# Working through a nanobody interface on a KaiB-like protein

The surface this nanobody covers has three parts: a helix with both hydrophobic and basic side chains, the exposed edge of a β-strand, and a nearby loop. It belongs to the target, a circadian clock KaiB-like protein from Alphaproteobacteria.

Target sequence: MRRLVLYVAGQTPKSLAAISNLRRICEENLPGQYEVEVIDLKQNPRLAKEHSIVAIPTLVRELPVPIRKIIGDLSDKEQVLVNLKMDME

Starting nanobody: EVQLVESGGGLVQPGGSLRLSCAASGSIGITLETAWYRQAPGKGRELVAGISFDESTNYADSVKGRFTISRDNAKNTLYLQMNSLRPEDTAVYYCAFEIVRFGRSPFTRYWGQGTLVTVSS

All structures and binding outcomes here are computed, not measured. Residues are numbered sequentially along each chain, without an antibody numbering scheme.

At the start, the binder's CDR1 and CDR2 meet the target's loop and helix at Q11, L16, A17, I19, S20 and R23. CDR3 also touches the helix and runs along the target strand from V36 to D40. Each trial makes replacements in the baseline, the best binder so far.

## Trial 1

True or false: relative to the starting baseline, would S52D with F53Y favor binding?

Result: True, as predicted. Y53 lies against target L16, A17 and S20, as F53 does. D52 grazes target S20, whereas S52 has no lasting contact, and binder E33 loses its salt bridge to target R23. These contacts do not readily explain the gain. Both replacements enter the baseline.

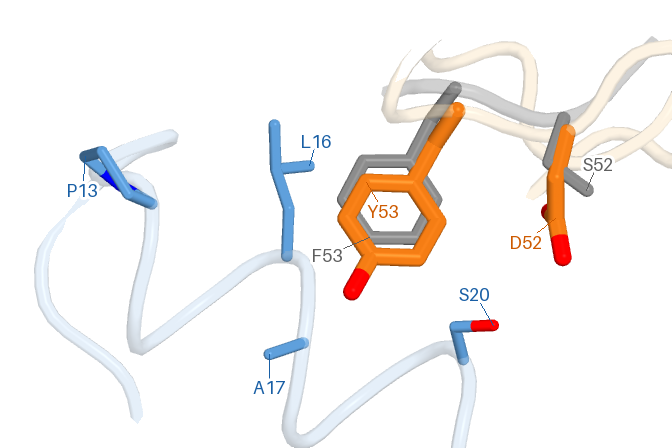
F53Y and S52D beside target L16, A17 and S20, with old side chains gray, new ones orange and target residues blue. Here and below, any dashes link polar atoms that lie close in one sampled model; some don't hold up in repeat predictions, and the text doesn't count them.

## Trial 2

Imagine the baseline with only Y53D and F102R changed. How would its affinity compare?

Result: Predicted affinity is far lower, and no reliable bound arrangement emerges. The baseline rests Y53 on target L16, A17 and S20, and F102 on target V8, V38 and D40. Charged side chains probably substitute poorly for rings on these partly hydrophobic patches.

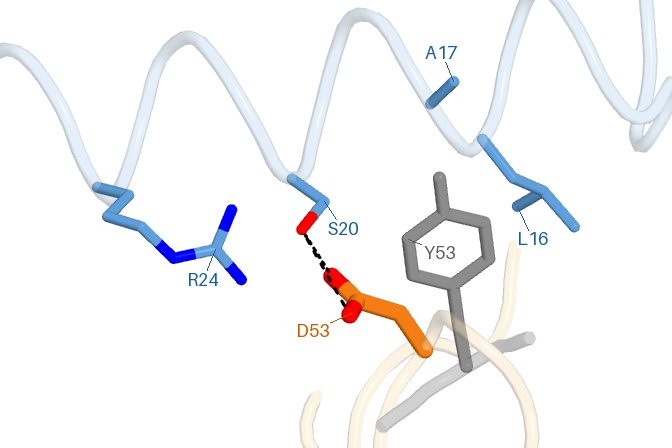
Y53D near target L16, A17, S20 and R24.

## Trial 3

Would swapping the baseline for the I30P and F107G variant improve binding?

Result: No, a large setback is predicted, with the binder's placement uncertain. Baseline I30 touches target Q11, while F107 covers target I19, L22 and R23. Glycine removes that ring and proline constrains the CDR1 backbone, so either could be responsible.

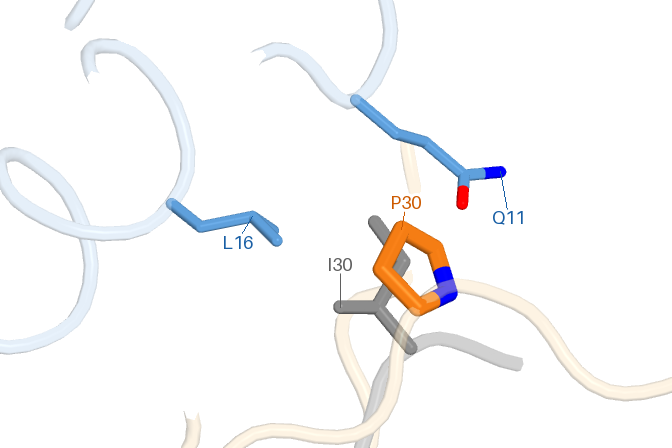
I30P near target Q11 and L16.

## Trial 4

Judge the G29D, L32D and F102Y variant: does binding drop?

Result: No, predicted binding climbs. D29 makes a backbone hydrogen bond to target Q11, where G29 has no stable partner. Position 32 trades leucine's packing on target I19 and S20 for an aspartate that hydrogen-bonds to S20 and forms a salt bridge with R23. Y102 keeps the ring's contacts with target V38 and D40 but loses V8.

Elsewhere, binder I30 reaches target L16, binder E33 pairs with target R23 and R24, and binder R109 no longer sits near the like-charged R23. Better charge matching along the helix is a plausible cause, although no replacement is tested alone. All three enter the baseline.

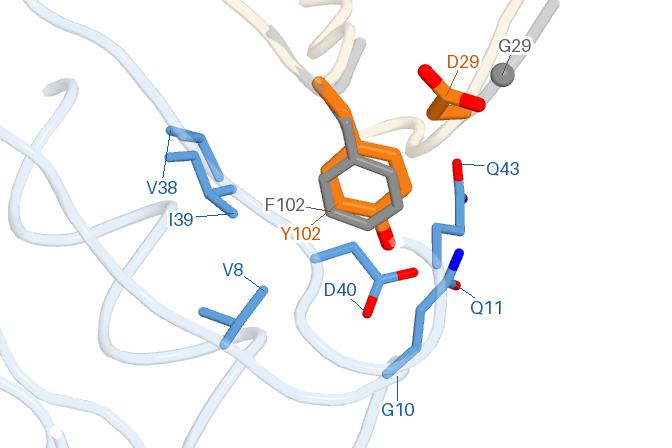
F102Y and G29D with target V8, Q11, V38 and D40.

## Trial 5

What effect do Y53L and R104L have on affinity?

Result: Predicted affinity decreases. L53 retains target L16 but loses tyrosine's contacts with A17 and S20. L104 still touches target E37 and removes a positive charge near target R3. Any relief from that repulsion may be outweighed by poorer coverage of the helix.

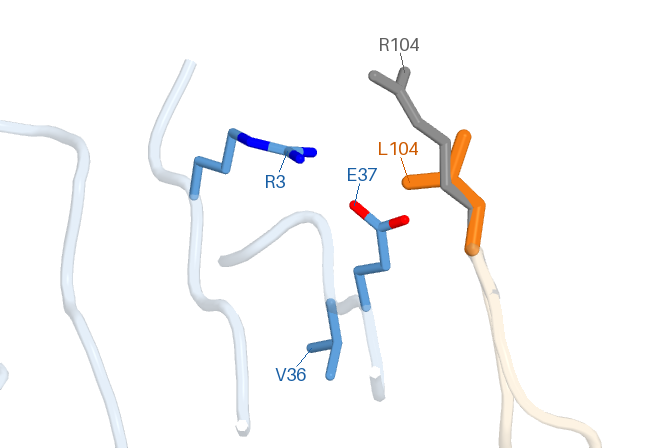
R104L near target R3, V36 and E37.

## Trial 6

Would you expect D29R, Y102Q and R104I to help the binder engage?

Result: No, they are predicted to hinder engagement severely. In the baseline, D29 bonds to target Q11, Y102 lies on target V38 and D40, and R104 touches target E37. The variant has no dependable pose to compare, though losing a ring and reversing a CDR1 charge are both plausible costs.

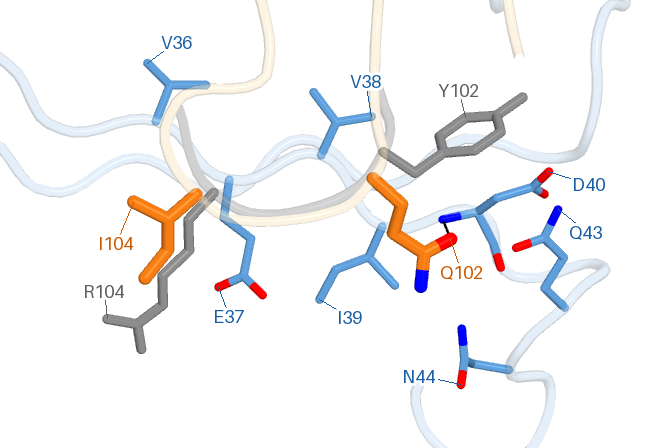
Y102Q and R104I along target V36, E37, V38 and D40.

## Trial 7

True or false: would E98D with F107G favor binding over the baseline?

Result: False; the pair is predicted to disfavor it strongly. D98 preserves the salt bridge to target R23, but G107 only brushes that residue, whereas F107 covers target L22, R23 and V38. Target R23 also loses its packing with binder D32 and its salt bridge with binder E33. The missing ring seems the likelier cause.

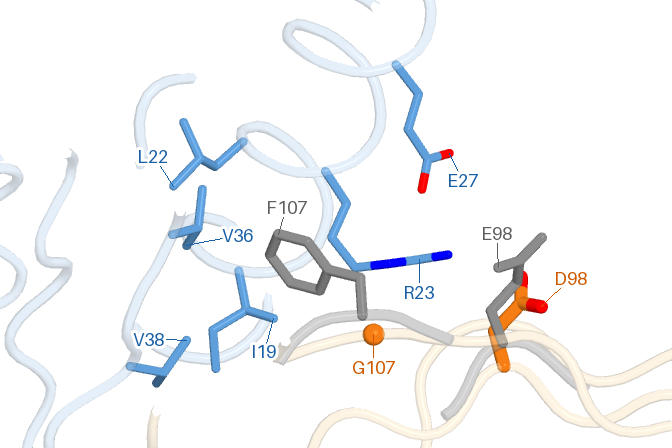
F107G and E98D near target L22, R23, E27 and V38.

## Trial 8

Imagine a binder differing from the baseline only by I30W and D32E. How would its affinity compare?

Result: Computed affinity is much lower. E32 keeps aspartate's contacts with target S20 and R23, while position 30 shifts from target Q11 and L16 to L16 and I19. Binder F107 leaves target L22 and V38 for I19, and binder R109 again approaches target R23. The larger side chains may disturb how the loops sit together.

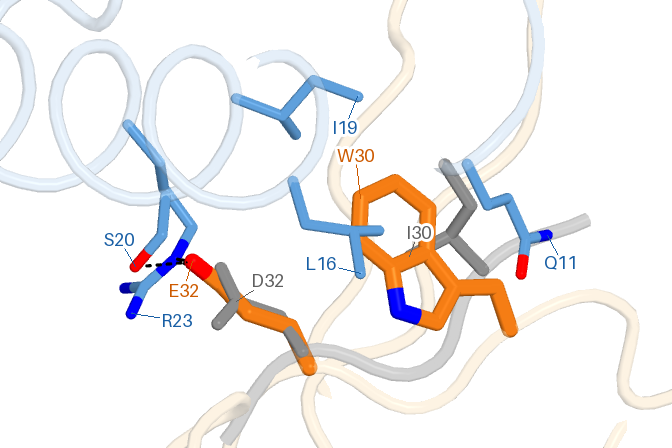
D32E and I30W near target Q11, L16, I19, S20 and R23.

## Trial 9

Would adopting D29E, Y102R and G103P improve on the baseline?

Result: No, the prediction is a major setback with no trustworthy pose. Baseline D29 bonds to target Q11, Y102 covers target V38 and D40, and G103 pairs backbone to backbone with V38. Proline lacks an amide hydrogen and restricts backbone shape, so it may spoil that pairing, though the other replacements could also contribute.

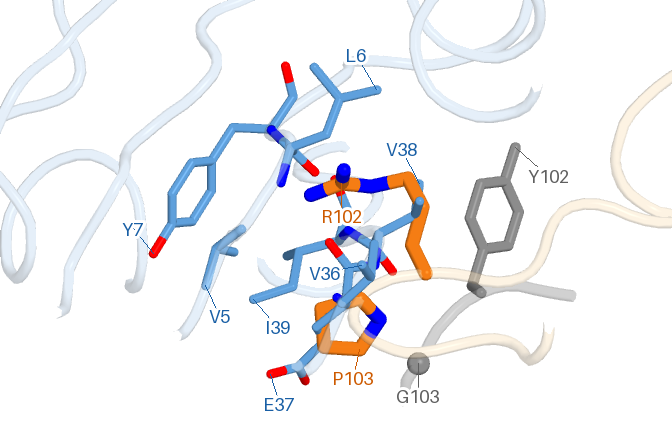
Y102R and G103P, with the variant laid onto the baseline's pose, near target V36, E37, V38 and I39.

## Trial 10

Judge the Y102R, G103A and S105V variant: does binding drop?

Result: Yes, predicted binding drops sharply, and the binder cannot be placed reliably. Baseline G103 and S105 make backbone hydrogen bonds with target V38 and V36, respectively, beside the ring of binder Y102. Side chains influence backbone shape and fit, so these replacements may unsettle the whole strand pairing.

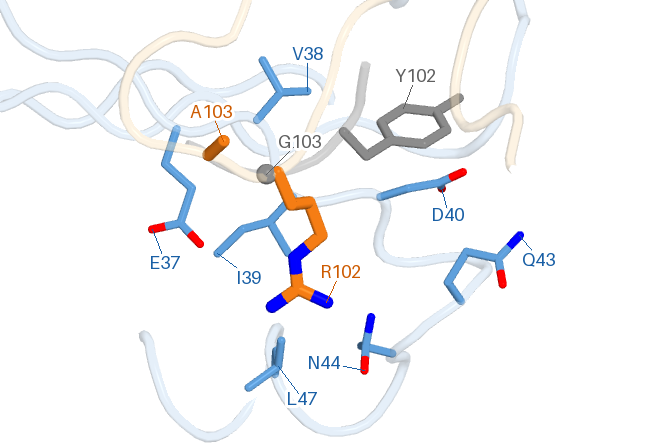
Y102R and G103A near target E37, V38, I39 and D40.

## Trial 11

How do D32E and F107M affect affinity?

Result: Modelled affinity decreases greatly. E32 touches target I19 and S20 but lacks aspartate's hydrogen bond and salt bridge. M107 keeps target R23 and exchanges L22 and V38 for V36. Binder S105 and P106 lose their hold on target V36, and binder I30 leaves target L16. Even chemically similar replacements appear able to loosen both helix and strand contacts.

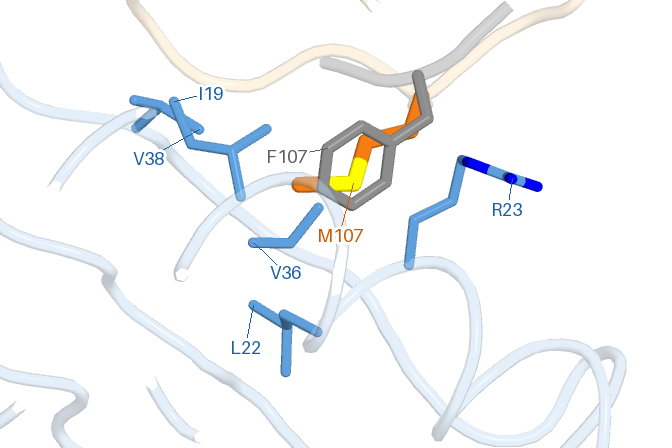
F107M among target I19, L22, R23, V36 and V38.

## Trial 12

Would you expect D52N and G103E to help engagement?

Result: No, they are expected to hinder it greatly. N52 turns a salt bridge with target R24 into a hydrogen bond. E103 loses glycine's backbone bond to target V38 and merely skims the strand, while binder D32 stops packing against target R23. Weaker charge pairing and disrupted strand pairing may both matter.

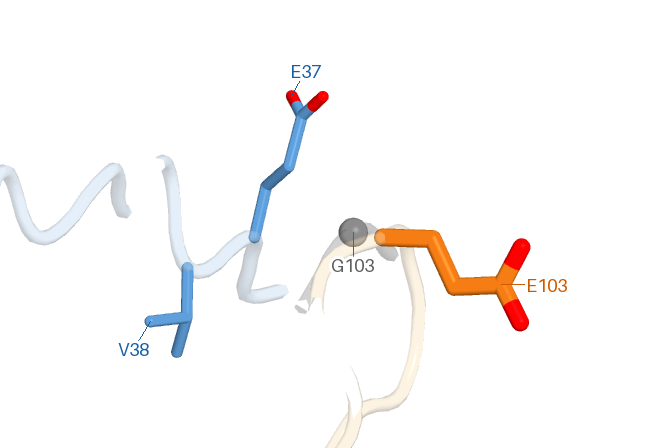
G103E beside target E37 and V38.

## Trial 13

True or false: would E33D, Y102F and P106S favor binding over the baseline?

Result: False; they are predicted to disfavor it. D33 still pairs with target R23 and R24, and F102 still covers target V38 and D40. S106 gives up proline's packing on target V36 but hydrogen-bonds to the backbones of V36 and V38. The contacts offer no clear explanation, and added hydrogen bonds evidently do not guarantee a gain.

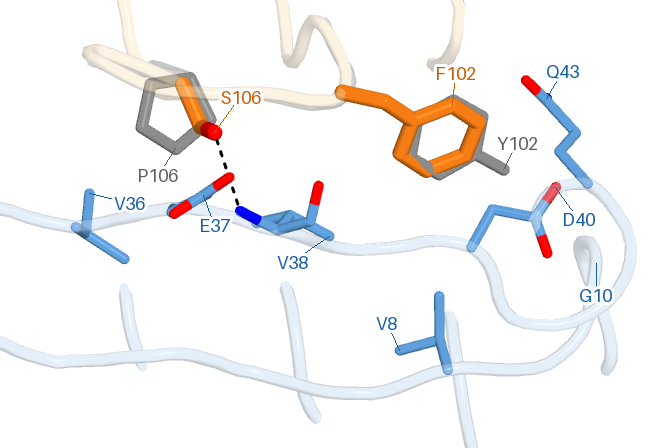
Y102F and P106S near target V8, V36, V38 and D40.

## Trial 14

Imagine the baseline carrying E33A, Y102F and P106A. How would its affinity compare?

Result: Predicted affinity is lower. A33 loses the salt bridges to target R23 and R24, while F102 keeps tyrosine's packing partners. A106 stays on target V38 and replaces packing on V36 with a backbone bond. Trial 13 also falls with those bridges intact, so the shared loss of proline or the tyrosine hydroxyl may contribute.

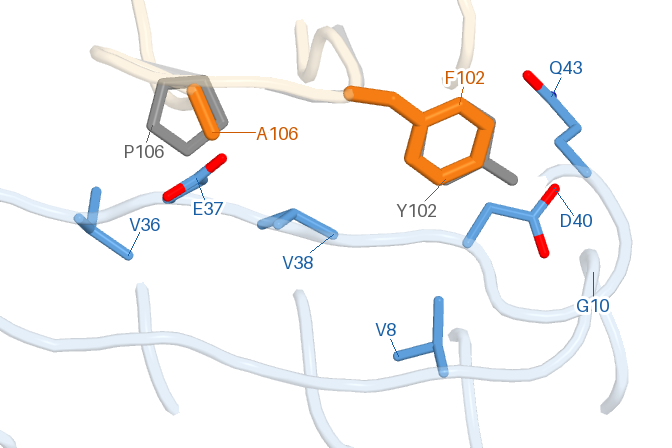
Y102F and P106A near target V8, V36, V38 and D40.

## Trial 15

Would swapping the baseline for the I30F, V100Y and G103K variant improve binding?

Result: No, it is a large predicted setback. F30 exchanges target Q11 for I19, and Y100 leaves I19 to hydrogen-bond with the backbone of target V38. K103 loses glycine's bond to V38 and finds no lasting partner. Binder D32 also loses packing on target R23, and binder E33 its bridge to target R24. The added bulk may displace CDR3 from the strand edge.

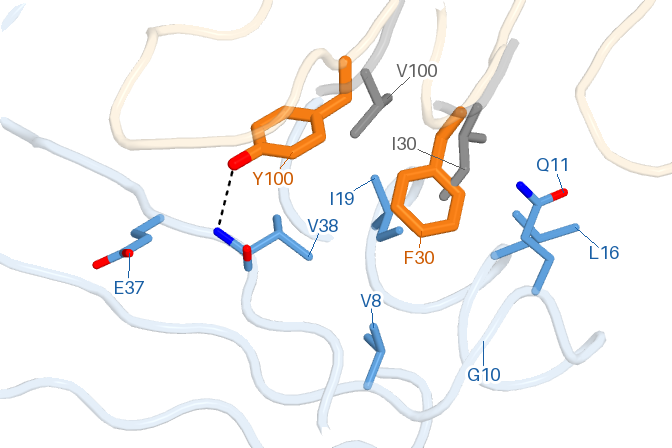
I30F and V100Y near target Q11, L16, I19 and V38.

## Trial 16

Judge the E98S and F107M variant: does binding drop?

Result: Yes, computed binding drops. S98 touches target R23 without glutamate's salt bridge, and M107 again trades target L22 and V38 for V36. Binder Y102 gains a hydrogen bond to target Q11, but binder I30, E33 and S105 lose their links to target L16, R24 and V36, respectively. As in trial 11, flexible methionine may support the loop less well than a ring.

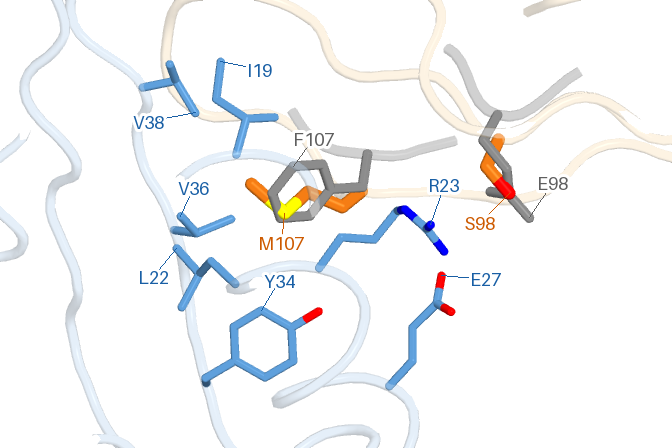
F107M and E98S near target L22, R23, E27, V36 and V38.

## Trial 17

What is the effect of D32R and F107I on affinity?

Result: Predicted affinity falls steeply, leaving no convincing bound structure. Baseline D32 and F107 both meet target R23. Arginine at binder position 32 would probably repel it, and isoleucine may not reproduce the ring's reach to target L22 and V38.

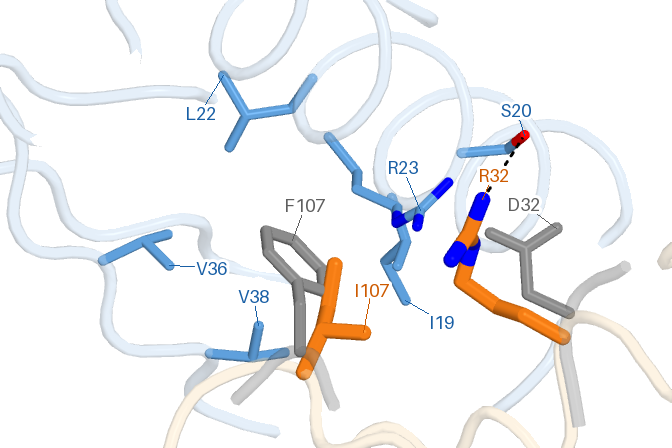
D32R and F107I near target S20, L22, R23 and V38.

## What this target wants from a binder

The best design is the baseline from trial 4, carrying G29D, L32D, S52D, F53Y and F102Y. It is predicted to bind far better than the start, with a confidently modelled interface.

Final nanobody: EVQLVESGGGLVQPGGSLRLSCAASGSIDITDETAWYRQAPGKGRELVAGIDYDESTNYADSVKGRFTISRDNAKNTLYLQMNSLRPEDTAVYYCAFEIVRYGRSPFTRYWGQGTLVTVSS

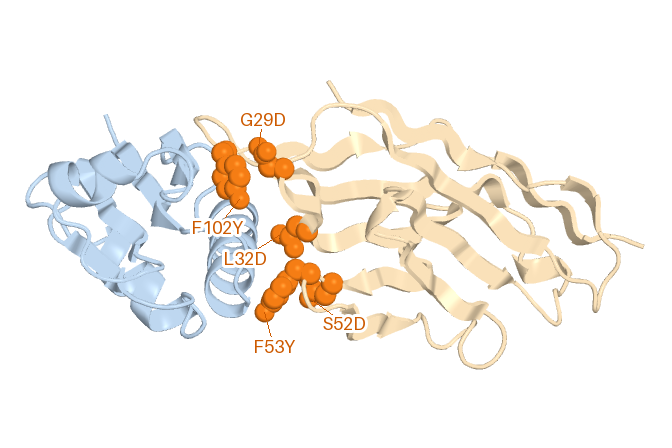
The final complex, with the target pale blue, the binder pale orange and side chains that differ from the start shown as orange spheres.

Along the helix, the predictions favor acidic binder residues around target R23 and R24, supplied by D32, E33, D52 and E98. They also favor aromatic cover, with binder Y53 over target L16, A17 and S20, and binder F107 spanning target L22, R23 and V38. Modestly sized hydrophobic side chains at binder I30 and V100 meet target L16 and I19, while binder D29 makes a backbone bond to target Q11.

Along the strand, the favored arrangement pairs the backbones of binder G103 and S105 with target V38 and V36, flanked by the packing of binder Y102 and P106.

The predictions argue against removing the rings at binder positions 53, 102 and 107, replacing G103 or P106, enlarging I30, and lengthening D32 or reversing its charge. Because every trial combines replacements, these preferences for individual positions remain inferences.